Designing a minibinder against a Trichocoleus methyltransferase domain-containing protein

The target is a methyltransferase domain-containing protein from Trichocoleus, possibly a single domain of it.

Target sequence: MNQALQKQLASEYQLAETTYAIAGKQLIIFNVANNYELLDKIDPDDFQKDERMPYWAEIWPASIALAEFVLTHPQFQQACCLELGSGVGVVSVAGAIAGAQMLTTDYFTEALDFAQLNASANQVAIATQWLDWRDITLTQQFDYILAADVLYEERNHAPILQAIAQLLTPSGTAYISDPQRPIAKKFLELAAEHNFQLQTITNPVAWRELTLSVDIHALSQI

Starting binder sequence: MRERYERFLERLYNFFSGYKIEPEEFPRLFESIKVDGNDIRSAYRAFLEIKDIIFRRLRRRRR

Backbone model:
Amino acid sequence: MNQALQKQLASEYQLAETTYAIAGKQLIIFNVANNYELLDKIDPDDFQKDERMPYWAEIWPASIALAEFVLTHPQFQQACCLELGSGVGVVSVAGAIAGAQMLTTDYFTEALDFAQLNASANQVAIATQWLDWRDITLTQQFDYILAADVLYEERNHAPILQAIAQLLTPSGTAYISDPQRPIAKKFLELAAEHNFQLQTITNPVAWRELTLSVDIHALSQI
Amino acid sequence: MRERYERFLERLYNFFSGYKIEPEEFPRLFESIKVDGNDIRSAYRAFLEIKDIIFRRLRRRRR
Repeated sequence: MNQALQKQLASEYQLAETTYAIAGKQLIIFNVANNYELLDKIDPDDFQKDERMPYWAEIWPASIALAEFVLTHPQFQQACCLELGSGVGVVSVAGAIAGAQMLTTDYFTEALDFAQLNASANQVAIATQWLDWRDITLTQQFDYILAADVLYEERNHAPILQAIAQLLTPSGTAYISDPQRPIAKKFLELAAEHNFQLQTITNPVAWRELTLSVDIHALSQI
Repeated sequence: MRERYERFLERLYNFFSGYKIEPEEFPRLFESIKVDGNDIRSAYRAFLEIKDIIFRRLRRRRR
């Protein structure tokens, strides 16, 4: 457990600690206990530029569903994996527990600090890197790309798909989870236009005393 | 100002549309919430307040 990082984040945020039972594993996840605290931390220049909202501070059902998928499927053992839009890193922690080499990325560096804390809390290691989907600077390719809950704005669909096309190995697969938003259909249409094969599975997810349906879209190049 | 507000409303609908909320319900959610479309803090506060209302309603319907 990285106590120095926990102490650092606790000085900036009220921390919530939640244990998730996912696929028979106990995942310890820290996040922001009071999201209203982020009101004072939002950079007005970032908002004026592209109106980014700090959704990273919440743990969303699509992240839980994708974490369960990663923990219950064997292809992630010893695989080279990238997460896009990690938030506090639930999926990346699950990937590391499953034996993957995780590169965890997000636009918000605060989210990546939480992701490192959460990896430490579960006695696993991840690498973190800041990433803007519109300016991909990575030169490595990955066997799997994971992205939970990233399809809620149409303006992000093309950048996400371009990142997937650039960063997947030729035989790689991207797994993208979404809580069945109608707008996500536009992403699937765009992917098909760019010659991706698509498969979708739908799983129920328990989240905040609710049961929600989450789609996991598997994208591979033809 | 009004164009940014309408775009913000559409973003909120798209965000919460996976949570079984009908499009016609969103204007009613905003009647009790003050939003300044030029102020990110006002926009994020509105998001948080709407999230809390929506998820409280979803818990009640599950019962």

All structures and effects on binding here are computed predictions, presumably reasonable guesses but not measurements.

The first variant carries F15→V in the binder's first helix, and its binding is expected to stay level with the baseline, the best design so far. Binder F15 lies against target Y55, W60 and Y152, and its backbone hydrogen-bonds to target R181. Valine keeps all of this except W60, which binder Y19 now touches, possibly compensating. The change is not kept.

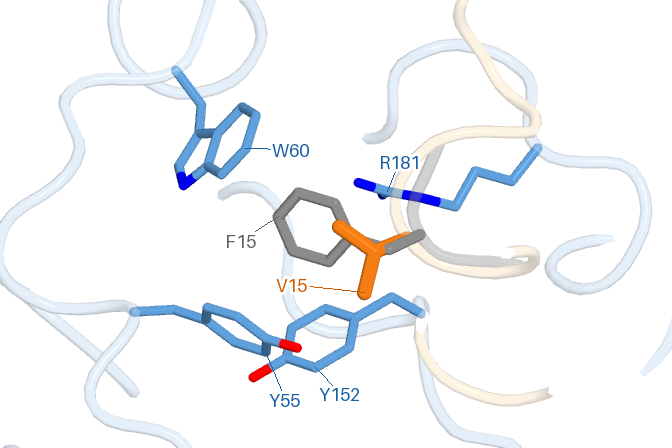
F15→V beside target Y55, W60, Y152 and R181, with the old side chain gray, the new one orange and target residues blue. Dashes in these pictures mark polar contacts in a single prediction; the text follows the consensus of the predictions, so the two can differ.

As far as predicted binding goes, Y44→M in the third helix is detrimental. Binder Y44 sits in a hydrophobic patch formed by target L38, L39, I42, M53 and P54. Methionine reaches the same residues, so the loss may lie in the fit: a flexible chain probably fills the patch less well than a broad, rigid ring. Tyrosine stays.

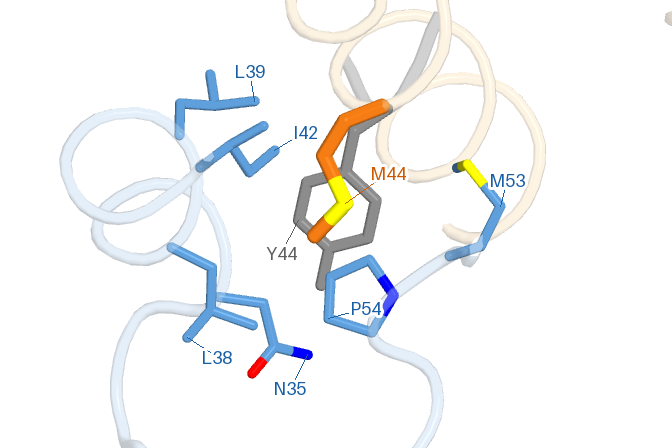
Y44→M with target N35, L38, L39, I42, M53 and P54.

The modelled interaction between the target and the R7→Q variant is essentially unaffected. Binder R7, in the first helix, forms a salt bridge with target E51, whereas glutamine finds no lasting partner. The bridge appears dispensable, perhaps because binder R4 and R11 also pair with E51. The baseline is unchanged.

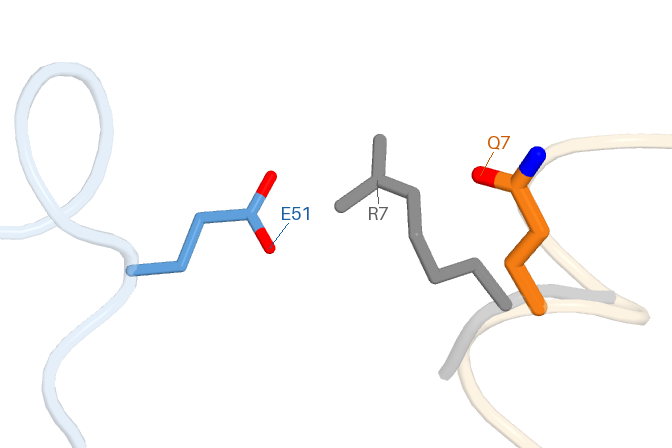
R7→Q with target E51.

With G37→P, binding is expected to increase relative to the baseline. Glycine, in the loop before the binder's third helix, has no steady contact with the target, and proline only grazes target F47. That hardly explains the gain, though proline may stiffen the loop in a useful shape. This variant becomes the baseline.

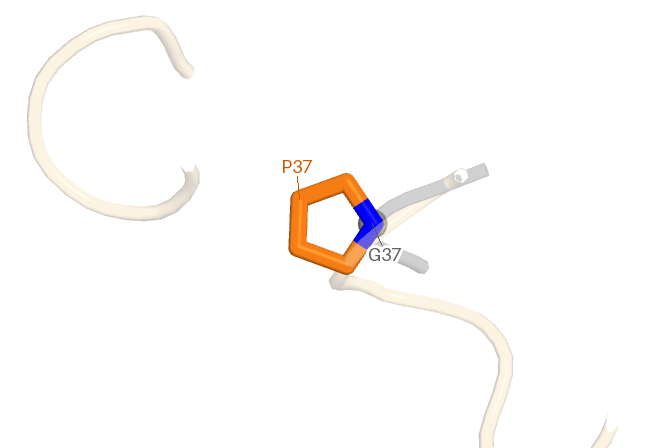
G37→P, with no target residue close enough to be drawn.

For predicted binding, F47→L/E49→R in the third helix is strongly detrimental. Binder F47 rests against target Y55 and W60, while leucine keeps Y55, picks up M53 and loses W60. Position 49 only brushes target Y36 with either side chain. Losing the aromatic ring is a plausible cause, but the charge reversal cannot be ruled out. Neither change is kept.

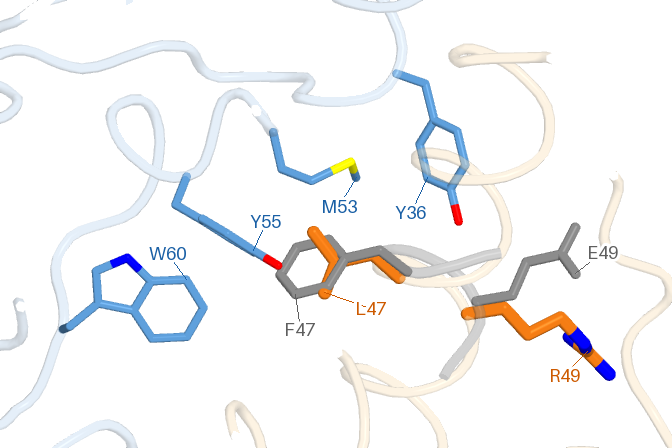
F47→L/E49→R with target Y36, M53, Y55 and W60.

The computed interaction is about the same with R11→F. Binder R11, in the first helix, forms salt bridges with target E51 and E153 and a hydrogen bond to the E51 backbone, but sits near the like charge of target R155. Phenylalanine instead lies against target Y55, Y152 and E153, and binder R7 pairs with E51. New packing and relief from repulsion may offset the lost polar bonds. Arginine stays.

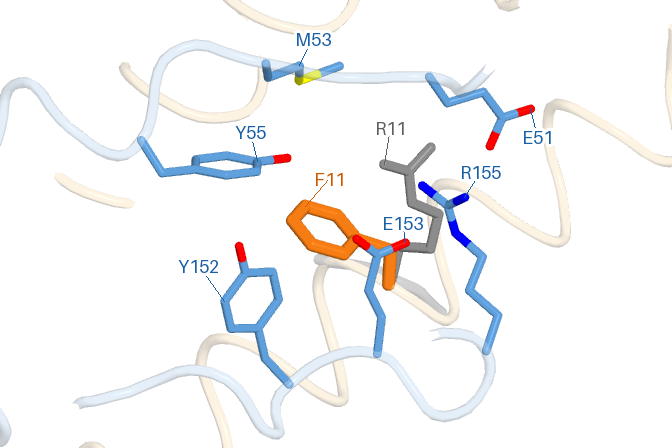
R11→F with target E51, M53, Y55, Y152, E153 and R155.

With Y44→I, binding is expected to decrease. Isoleucine still meets target L39, I42, M53 and P54, but falls short of L38. Together with the methionine result, this suggests that the patch needs tyrosine's size or shape as well as hydrophobicity. The change is dropped.

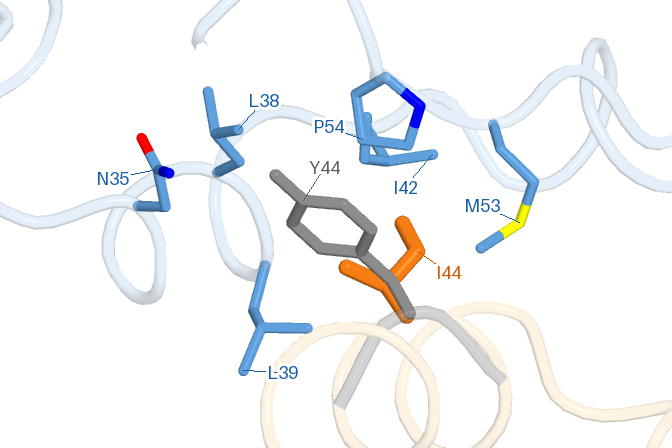
Y44→I with target N35, L38, L39, I42, M53 and P54.

In terms of predicted binding, N38→E/F47→I is detrimental. Binder N38, in the loop, skims target F47, and glutamate loses even that. At binder position 47, isoleucine behaves like leucine, keeping target Y55 and exchanging W60 for M53. The shared loss of W60 hints that the ring matters, although neither variant tests it alone. The baseline stands.

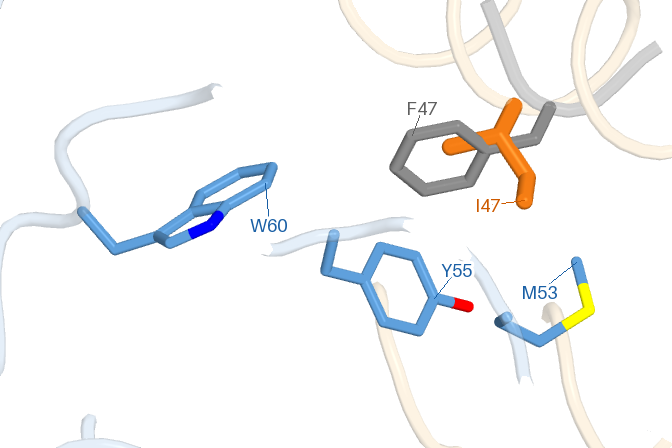
F47→I with target M53, Y55 and W60.

The modelled interaction benefits from F15→V, now made on the baseline containing P37. Valine again gives up target W60 while keeping Y55, Y152 and the backbone hydrogen bond to R181. Binder F47 and K51 both settle against target E58. The local contacts resemble those of the earlier attempt and do not explain the different outcome, so the benefit may depend on the rest of the binder. V15 joins the baseline.

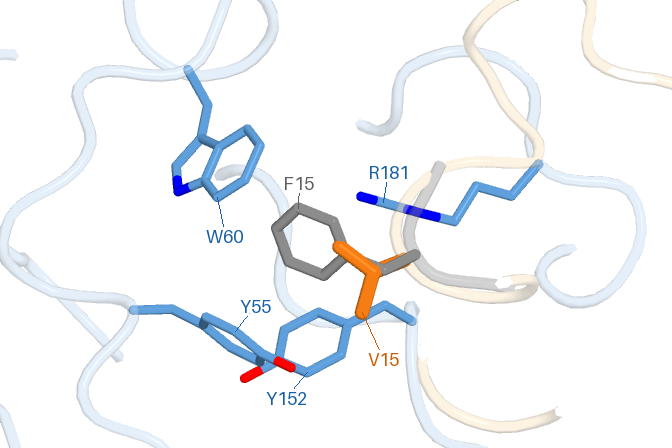
F15→V with target Y55, W60, Y152 and R181.

With A43→S in the third helix, binding is expected to stay level. Binder A43 touches target F47 and M53, and serine retains only M53. The added hydroxyl finds no hydrogen-bond partner on the target, but this small side chain seems to be tolerated. Alanine is retained.

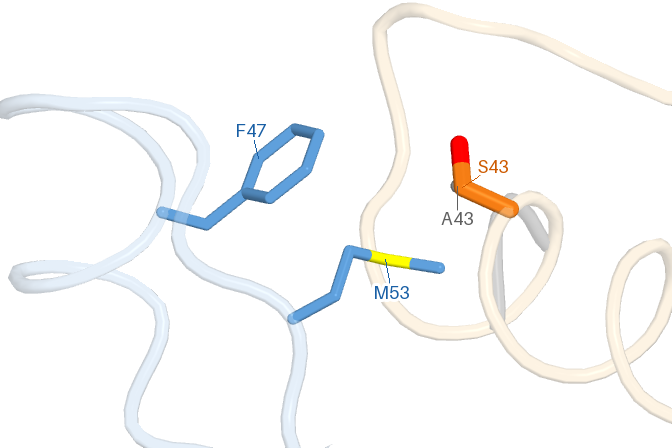
A43→S with target F47 and M53.

As far as predicted binding goes, I40→G/R62→Q is beneficial. At the start of the third helix, binder I40 presses against target I42 and F47, which glycine scarcely reaches. At the far end, glutamine keeps arginine's contact with target L210 and adds a hydrogen bond to the backbone of T211. The backbone of binder N38 also gains a hydrogen bond to target Q48. These bonds may outweigh the lost packing, but neither change can be credited alone. Both are carried forward.

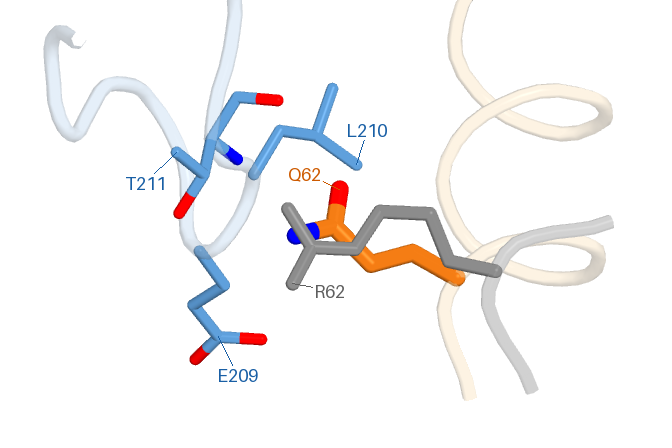
R62→Q with target E209, L210 and T211.

The computed interaction suffers with L58→F in the third helix. Both side chains lie against target L210, but with phenylalanine, binder Q62 loses L210 and its hydrogen bond to T211. Binder K20 bonds to the T211 backbone instead, apparently without making up the difference. The ring may disturb how the helix end sits on the target. Leucine stays.

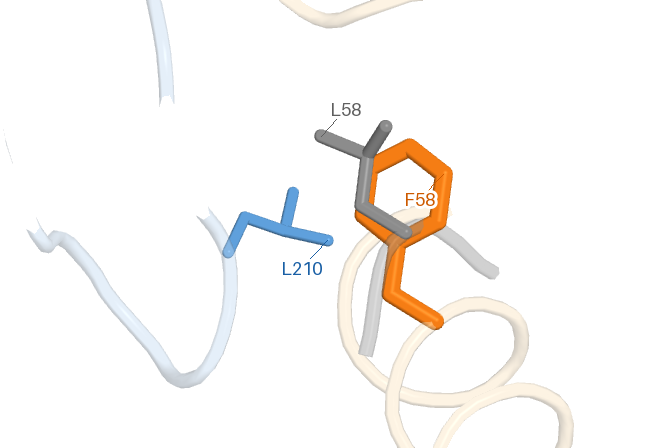
L58→F with target L210.

With A43→S/L58→F, binding is expected to decrease. Serine keeps alanine's contact with target F47, and phenylalanine reaches target W207 as well as L210. Binder Q62 again lets go of L210 and T211. Since L58→F does this by itself and A43→S was neutral on an earlier baseline, phenylalanine is the likelier cause. Neither is kept.

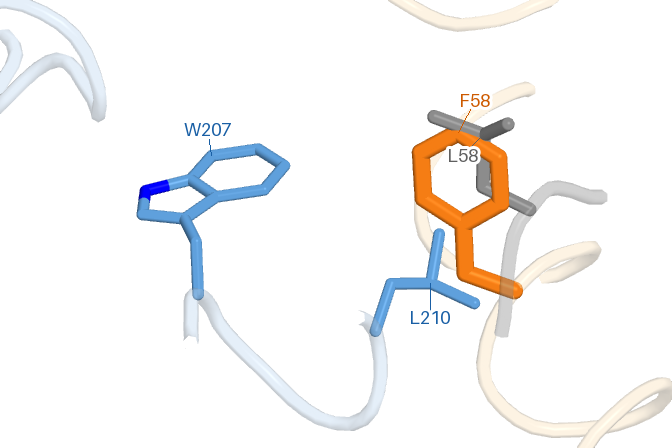
L58→F with target W207 and L210.

For predicted binding, R59→A in the third helix is neutral. Binder R59 leans on target L210, which alanine only just reaches, and binder Y19 gains contact with target W207. With binder L58 and Q62 still covering L210, the long side chain seems unnecessary. The baseline is unchanged.

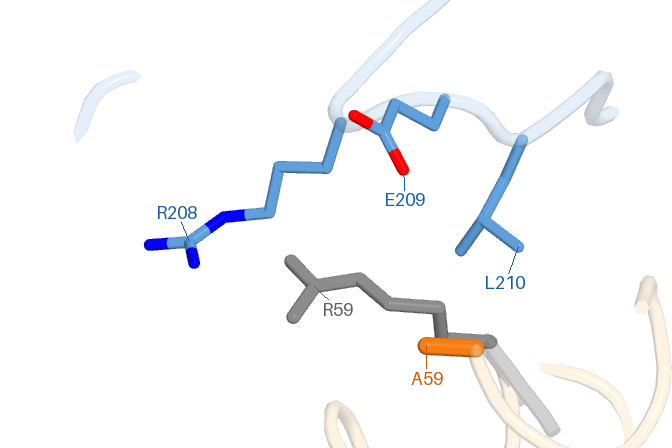
R59→A with target R208, E209 and L210.

The modelled interaction suffers with R41→V/L58→E. Binder R41, early in the third helix, touches target L39 and forms a salt bridge with D40. Valine keeps L39 and adds I42, but cannot form the bridge. Glutamate at binder position 58 places a charge against hydrophobic target L210, and binder Q62 loses its bond to T211, as it does with phenylalanine there. Either change could be responsible, and both are dropped.

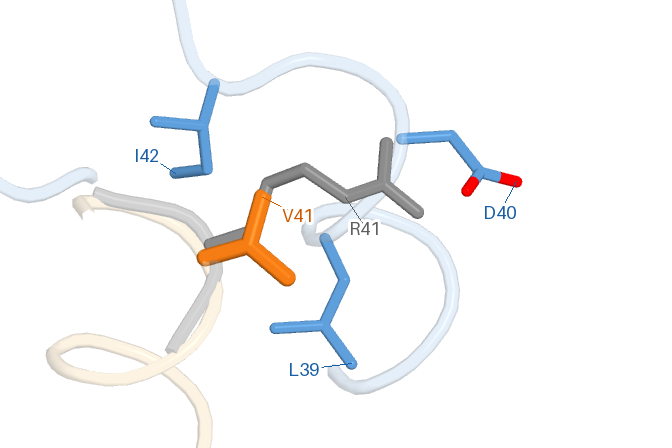
R41→V with target L39, D40 and I42.

With N38→S/R59→A, binding is expected to stay level. Binder position 38 bonds to target Q48 through its backbone, which serine does just as asparagine does. Alanine at 59 again gives up most of its contact with target L210 at no evident cost. The baseline stands.

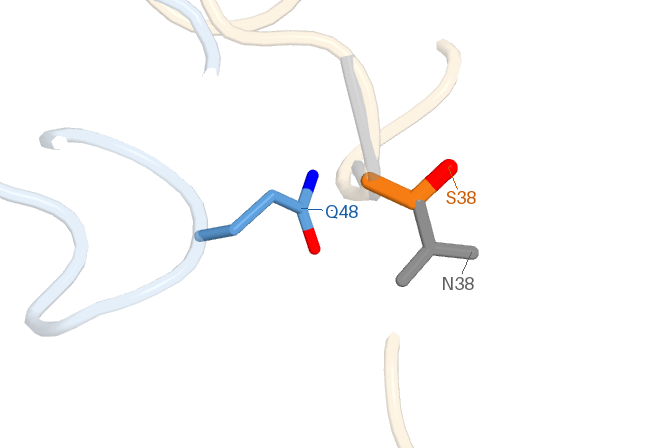
N38→S with target Q48.

As far as predicted binding goes, F55→I in the third helix is neutral. Binder F55 rests on target W207, and isoleucine keeps that contact while adding R208. Binder R59 also gains a hydrogen bond to the target's R208 backbone and a salt bridge with E209, without a net benefit. An aliphatic side chain appears sufficient here, and the change is not kept.

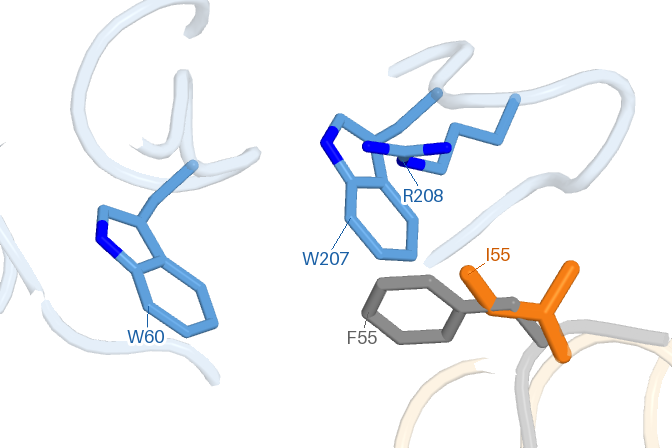
F55→I with target W60, W207 and R208.

The best design carries F15→V/G37→P/I40→G/R62→Q. It is predicted to bind far better than the starting binder, with a confidently modelled interface.

Final binder sequence: MRERYERFLERLYNVFSGYKIEPEEFPRLFESIKVDPNDGRSAYRAFLEIKDIIFRRLRRRQR

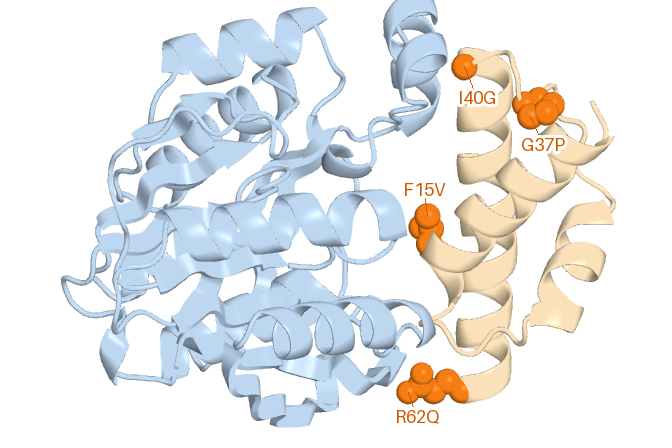
The final complex, with the target pale blue, the binder pale orange and the side chains that differ from the start as orange spheres.

The predictions favor a binder whose third helix covers the target's hydrophobic surfaces with well-fitted side chains. The clearest preferences are for tyrosine at binder position 44, against target L38, L39, I42, M53 and P54, and leucine at 58, against target L210. Phenylalanine at 47, beside target Y55 and W60, and arginine at 41, paired with target D40, look worth keeping, though they were only replaced alongside other changes.

The models also favor proline at binder position 37 and, with it, valine at 15 against target Y55 and Y152. Glycine at 40 and glutamine at 62 are favored as a pair, accompanied by hydrogen bonds to target Q48 and T211. Binder positions 7, 11, 43, 55 and 59 tolerate the replacements tried, as does 38 with serine. What the predictions advise against is methionine or isoleucine at 44, phenylalanine at 58 and, less certainly, an aliphatic residue at 47 or a negative charge at 58.